User: The target is an HTH cro/C1-type domain-containing protein.

Target sequence: MDDKFYPPIHPGGILMEEFLEPRGITQHKLAVSNGVPPRRINGIVHGKRRITADTALHLGRFFGMAAQFWINLQSHYDLDVESEAIADQLELIKLHQVA

Starting binder: MSRVEELMEEIIKLIAKDDLTKLLYEVRARRIIKWVKGDEIKLARAGISFFADVLAHPEEYRDFLREAVRKARRDPEAAEEFLEELLERARRAQ

The predicted pose of the binder on its target:
């Protein structure tokens, strides 16, 4: 409780809460409209699947925005998760000094 | 909107350096607000922890926020005062 009231934000949560819910779009409708399996959309929304470049391009086209937006969300999530997982290892690495 | 919510919103405006970062901070704040279900003390505590995480690098904030998290763990009712101090520091950094 004390350190993590807010887990890393999976891009699927952004997709659901900031894109689908406000627009009244169901996961099934999104899958059909994007030509992707409904299981993929469901997995992304529940944080069990990554957003790949392929999915990012489909979502970008569908929502009218750069696919890079989705890739950046995924990268931010990956760094959040990994930085927690390997924090002790990272502290052992010395900053490289540029001569 | 509660006082703590207002503090968090104002701090986010000052510390978010681009649109993606602002969106992510806003989403995290909304999730925290839902999670605390109206508990203002819990919200202020969670807010301090959140800002301590995202502001770990500037030394001005780092030491202050480490101490604020530690004290708010022991005295949760003090957390709002730490958010007010954080807002003041963020304004001075502009």
């Amino acid at each position: 409780m004390d350190d993590k009231f807010y887990p890393p934000i999976h891009p699927g949560g952004i997709l659901m809460e900031e894109f689908l819910e406000p627009r009244g779009i169901t996961q099934h409708k999104l899958a059909v409209s994007n030509g992707v399996p409904p299981r993929r959309i469901n997995g992304i929304v529940h944080g069990k699947r990554r957003i790949t470049a392929d999915t990012a391009l489909h979502l970008g086209r569908f929502f009218g925005m750069a696919a890079q937006f989705w890739i950046n969300l995924q990268s931010h999530y990956d760094l959040d998760v990994e930085s927690e997982a390997i924090a002790d290892q990272l502290e052992l690495i010395k900053l490289h000094q540029v001569a | 909107m509660s006082r703590v919510e207002e503090l968090m919103e104002e701090i986010i405006k000052l510390i978010a350096k681009d649109d993606l970062t602002k969106l992510l901070y806003e989403v995290r704040a909304r999730r925290i607000i839902k999670w605390v279900k109206g508990d203002e003390i819990k919200l202020a505590r969670a807010g301090i922890s959140f800002f301590a995480d995202v502001l770990a690098h500037p030394e001005e904030y780092r030491d202050f926020l480490r101490e604020a998290v530690r004290k708010a763990r022991r005295d949760p009712e003090a957390a709002e005062e730490f958010l007010e101090e954080l807002l003041e520091r963020a304004r001075r950094a502009q």

Reply: All structures and outcomes here are computed predictions, with no experimental check.

User: Does the binder substitution V27F leave binding unchanged?

Reply: Yes, predicted binding is about the same, so the starting binder remains the working design. V27, in helix 2, rests against target I9, I14 and E18. The variant cannot be placed reliably, so the ring's contacts are unknown.

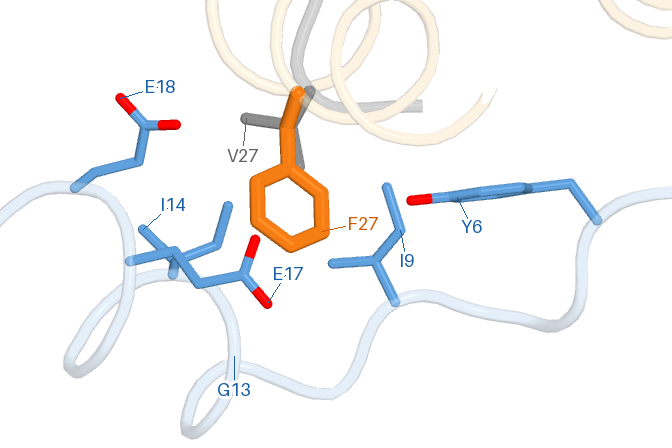
V27F beside target I9, I14 and E18, with the old side chain gray, the new one orange and target residues blue. Throughout, dashed lines are the polar contacts of just the one model drawn; some don't hold up in repeat predictions, and the text doesn't count them.

User: Is the binder worse after R30G and D53L?

Reply: Yes, it is predicted to bind worse. R30 in helix 2 forms a salt bridge with target E18, and D53 in helix 3 touches target Y6. The variant's pose is uncertain. Glycine cannot keep that bridge and may loosen the helix, but either substitution could be responsible.

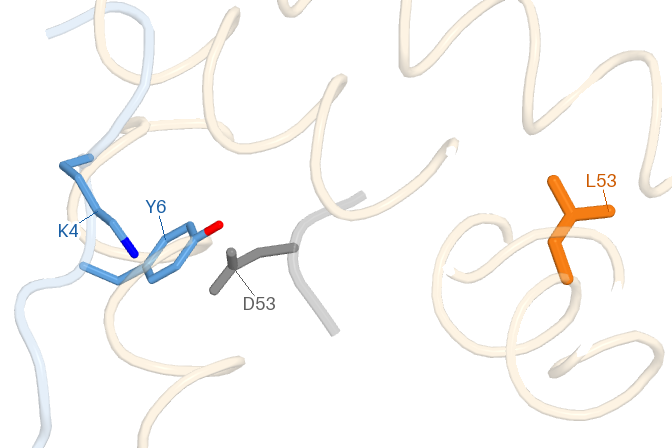
D53L overlaid near target K4 and Y6.

User: Would F50R make a stronger or a weaker candidate?

Reply: Weaker, the prediction suggests. F50 in helix 3 only grazes target Y6, and the variant has no dependable pose. Perhaps the ring supports the binder's own fold, a job poorly suited to charged arginine.

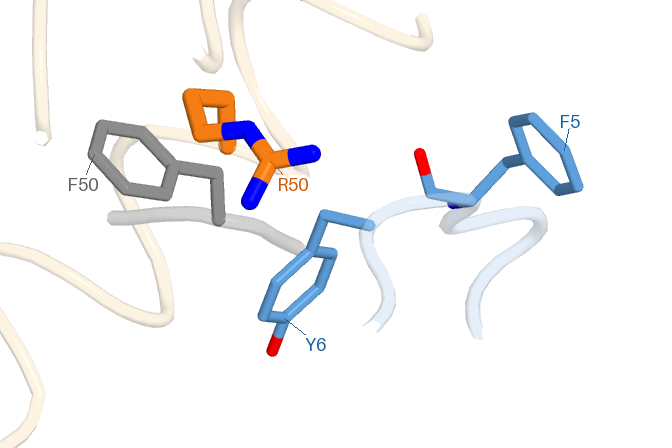
F50R near target F5 and Y6.

User: What's the binding outcome of R73H?

Reply: No meaningful shift is predicted. R73 in helix 4 forms a salt bridge with target D3, while histidine makes no lasting contact, so that bridge seems dispensable here.

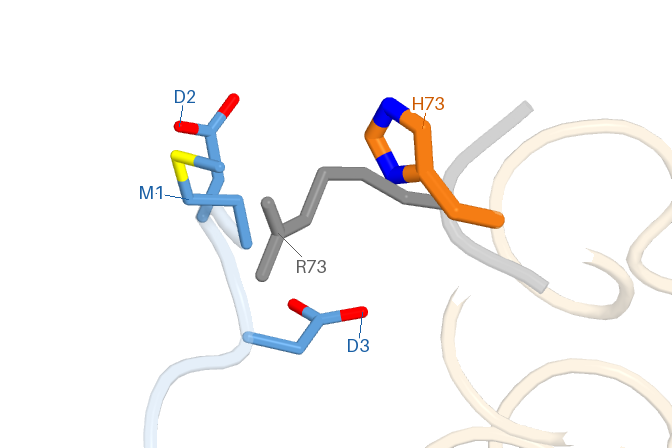
R73H beside target M1, D2 and D3.

User: Does K42Y leave binding as it is?

Reply: Yes, as modelled. Neither side chain at this helix 3 position steadily touches the target, and K42 stays.

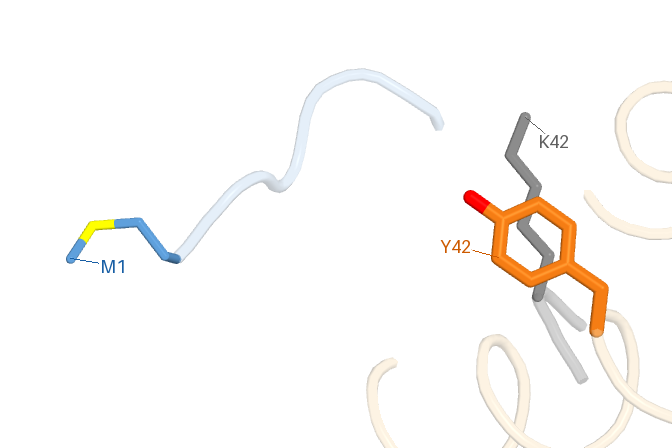
K42Y with target M1.

User: Do R31K and I32R make a worse binder?

Reply: Yes, expected binding falls. In helix 2, R31 touches target I9 and pairs with target E17, while I32 lies against target Y6. No reliable pose emerges. Putting a charge at that hydrophobic contact may hurt, though this step cannot separate the substitutions.

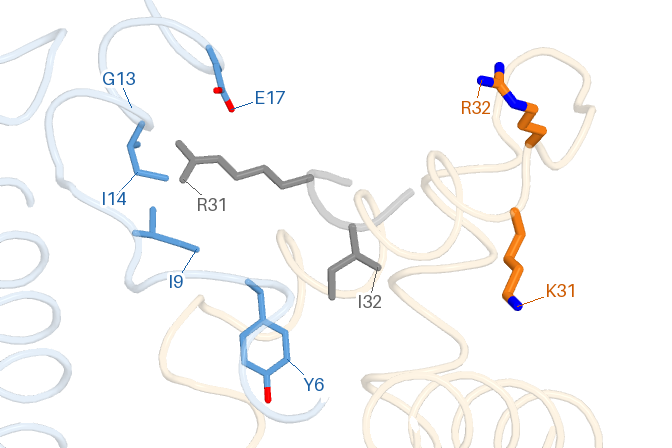
R31K and I32R overlaid near target Y6, I9 and E17.

User: Is a variant with R45Y and A46P stronger or weaker?

Reply: Weaker, by prediction. In helix 3, R45 brushes target M1 and A46 sits against target F5. The new contacts are uncertain. Proline tends to break helices, a plausible cause, but the tyrosine may contribute.

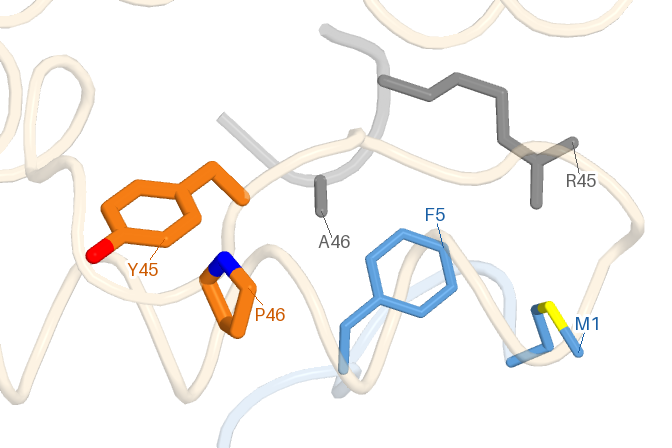
R45Y and A46P overlaid near target M1 and F5.

User: What does R28Q do to binding?

Reply: It brings a large predicted improvement and becomes the working design. R28 in helix 2 touches target Y6 and I9 and forms a salt bridge with target D80. Glutamine keeps I9, reaches target L73 and hydrogen-bonds to target H76.

The whole pose shifts. Binder L20 trades target N72 and L73 for Q68, binder L24 leaves target H76, and binder V27 and R30 gain packing against target F69 and E18, respectively. A shorter, neutral side chain may let the helix settle better, outweighing the lost bridge.

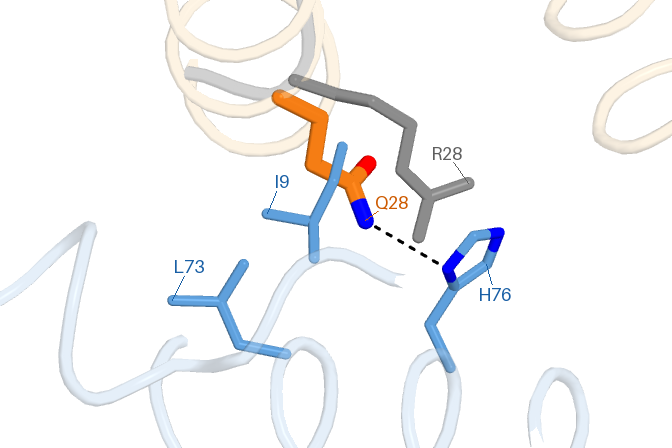
R28Q overlaid near target I9, L73 and H76.

User: Is binding unchanged by V27A?

Reply: No, computed binding goes up, and the substitution is kept. Valine touches target I14, E18 and F69, whereas alanine touches only I14 here, and binder R31 loses packing against target E17. Lost contacts do not explain a gain, though a small, helix-favoring residue may suit the shifted pose.

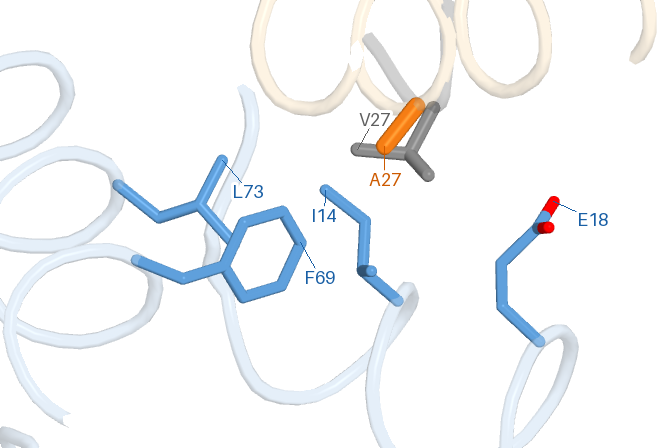
V27A among target I14, E18, F69 and L73.

User: Is L23M worse than the working design?

Reply: No, it is predicted to bind about the same. Both hydrophobic side chains reach from helix 2 to target F69, apparently doing the same job. L23 stays.

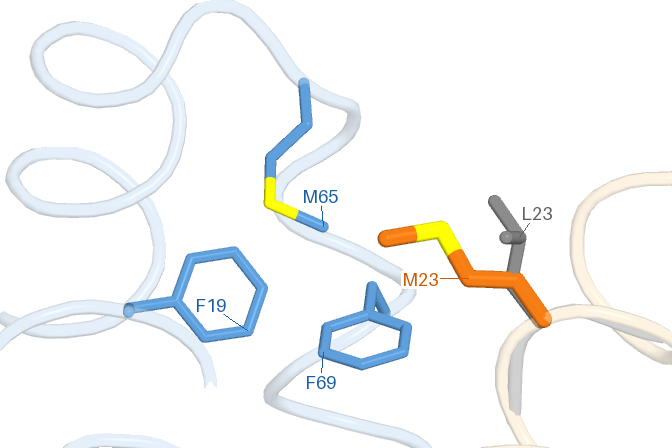
L23M near target F19, M65 and F69.

User: Would I32Y with F50W be stronger or weaker?

Reply: Far weaker, according to the prediction. Binder I32 and F50 both now touch target Y6, and I32 also meets target I9. The variant has no trustworthy placement. Enlarging both side chains may overcrowd the space around Y6.

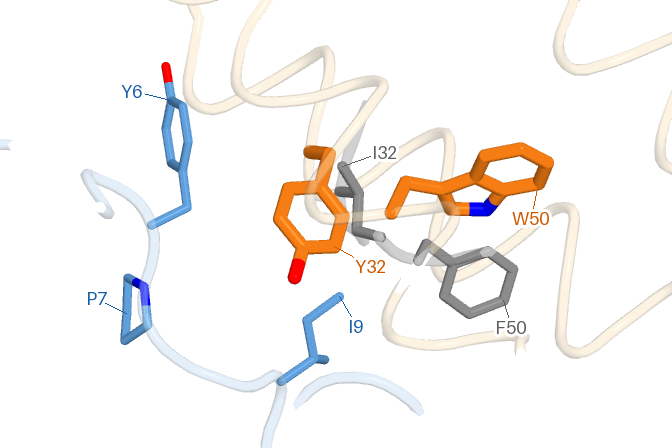
I32Y and F50W around target Y6, P7 and I9.

User: What's the outcome of L20E with R31Q?

Reply: A predicted improvement, and both join the working design. In helix 2, L20 touches target Q68 and F69; glutamate keeps F69 and hydrogen-bonds to the backbone of target A66. At binder position 31, glutamine retains target I9 and I14, drops G13, and replaces the salt bridge to E17 with a hydrogen bond. Either new bond could help, so neither substitution earns sole credit.

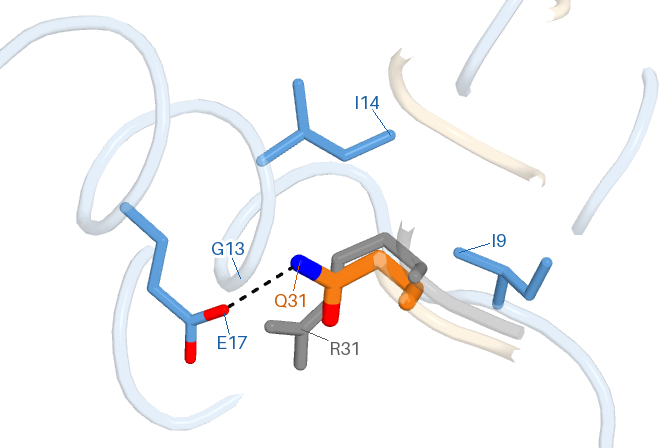
R31Q beside target I9, G13, I14 and E17.

User: Does A46M leave binding unchanged?

Reply: No, predicted binding drops sharply. A46 now rests on target Y6, and methionine touches both F5 and Y6. However, binder W35 loses target F5, binder L24 loses target F69, and binder S49 trades target K4 for Y6. The extra bulk probably disturbs the wider fit.

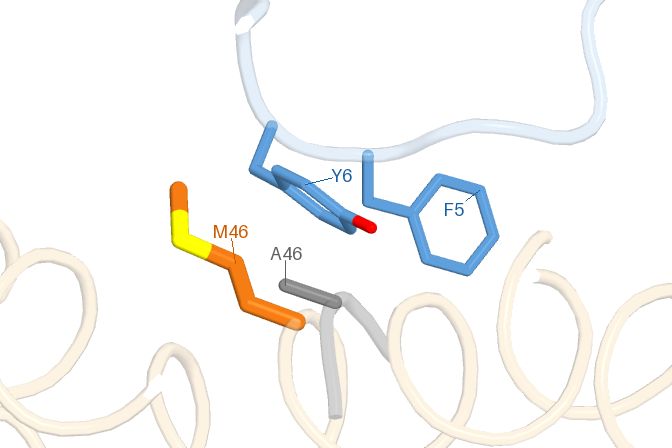
A46M beside target F5 and Y6.

User: Is the binder worse after Q31S?

Reply: Yes, it is expected to bind worse. Serine keeps target I9 but loses I14 and the hydrogen bond to E17, probably because it is too short. Binder R73 also loses its bridge to target D3.

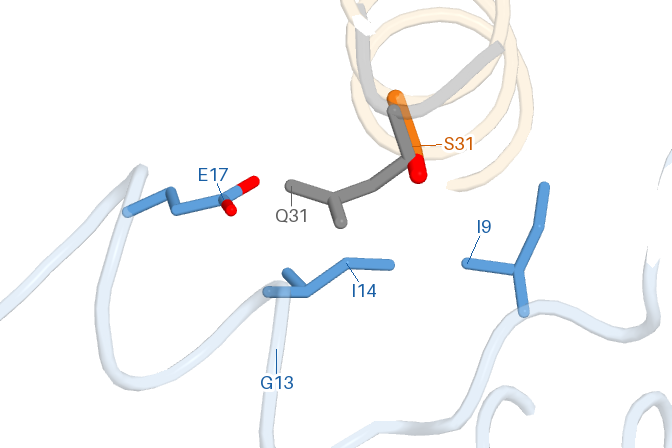
Q31S near target I9, G13, I14 and E17.

User: Do L24E and W35H give a stronger or a weaker candidate?

Reply: A weaker one, as modelled. In helix 2, L24 touches target F69, N72 and L73, and glutamate loses N72. W35 spans target F5, Y6 and P7, while histidine reaches only P7. Other contacts rearrange, with binder S49 losing its hydrogen bond to the target F5 backbone. Reduced hydrophobic coverage at either position could explain the decline.

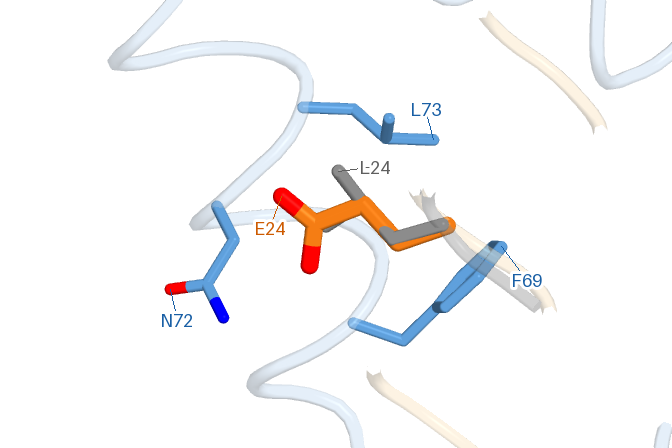
L24E against target F69, N72 and L73.

User: How does binding fare with A27N?

Reply: A large reduction is predicted. In the working design, A27 sits against target I14 and E18; the variant cannot be confidently positioned. Size alone seems an incomplete explanation, since phenylalanine is tolerated in the starting binder. Asparagine's polarity and weak helix preference may matter.

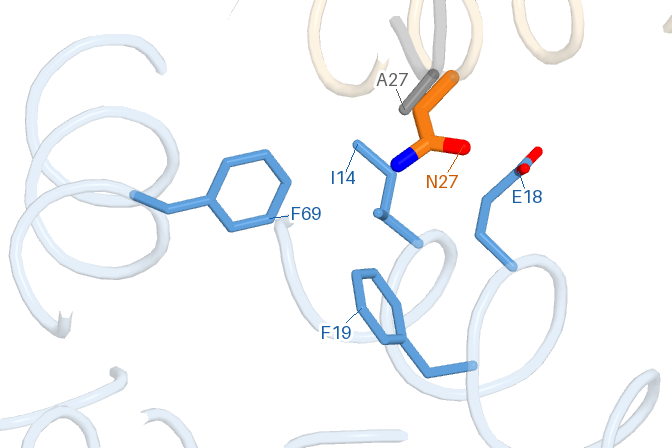
A27N overlaid near target I14, E18, F19 and F69.

User: Is binding the same after L24A and R45Q?

Reply: No, computed binding goes down. Alanine keeps target F69 and L73 but loses N72, while binder position 45 touches target F5 before and after. Binder S49 and V69 lose packing on target K4 and F5, respectively. Leucine's bulk may be useful, but its effect is not isolated.

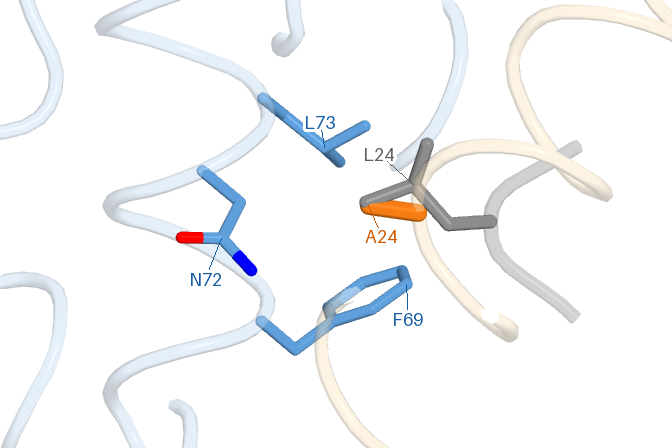
L24A against target F69, N72 and L73.

User: Which design comes out best overall?

Reply: The one carrying L20E, V27A, R28Q and R31Q. It is predicted to bind far better than the start, with a confidently modelled interface.

Final sequence: MSRVEELMEEIIKLIAKDDETKLLYEAQARQIIKWVKGDEIKLARAGISFFADVLAHPEEYRDFLREAVRKARRDPEAAEEFLEELLERARRAQ

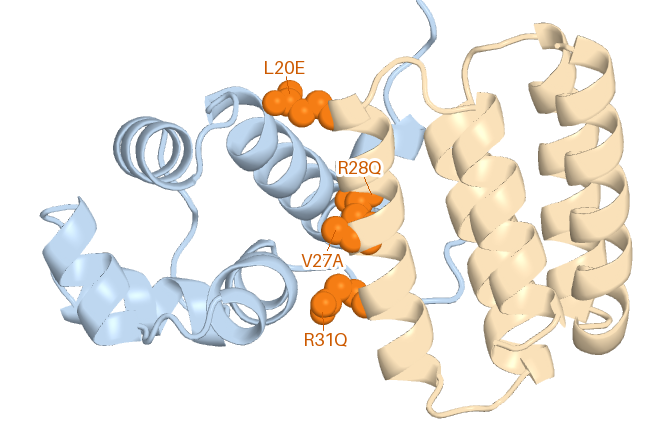
The final complex, with the target pale blue, the binder pale orange and the substituted side chains as orange spheres.

User: What does this target want from a binder?

Reply: The predictions favor an interface carried mainly by binder helix 2. The clearest preference is glutamine at 28, reaching target H76, with alanine at 27 against target I14. Glutamate at 20 and glutamine at 31 are favored as a pair, hydrogen-bonding to target A66 and E17.

Around these, the favored design keeps hydrophobic contacts: binder L23 (or methionine) and L24 on target F69, and binder I32, W35, A46 and F50 around target Y6 and its neighbors.

The predictions argue against asparagine at binder position 27, serine at 31, bulky methionine at 46 and arginine at 50. Paired steps also caution, less specifically, against glycine or proline in the interface helices, charge or bulk at 32, and trimming hydrophobic surface at 24 or 35.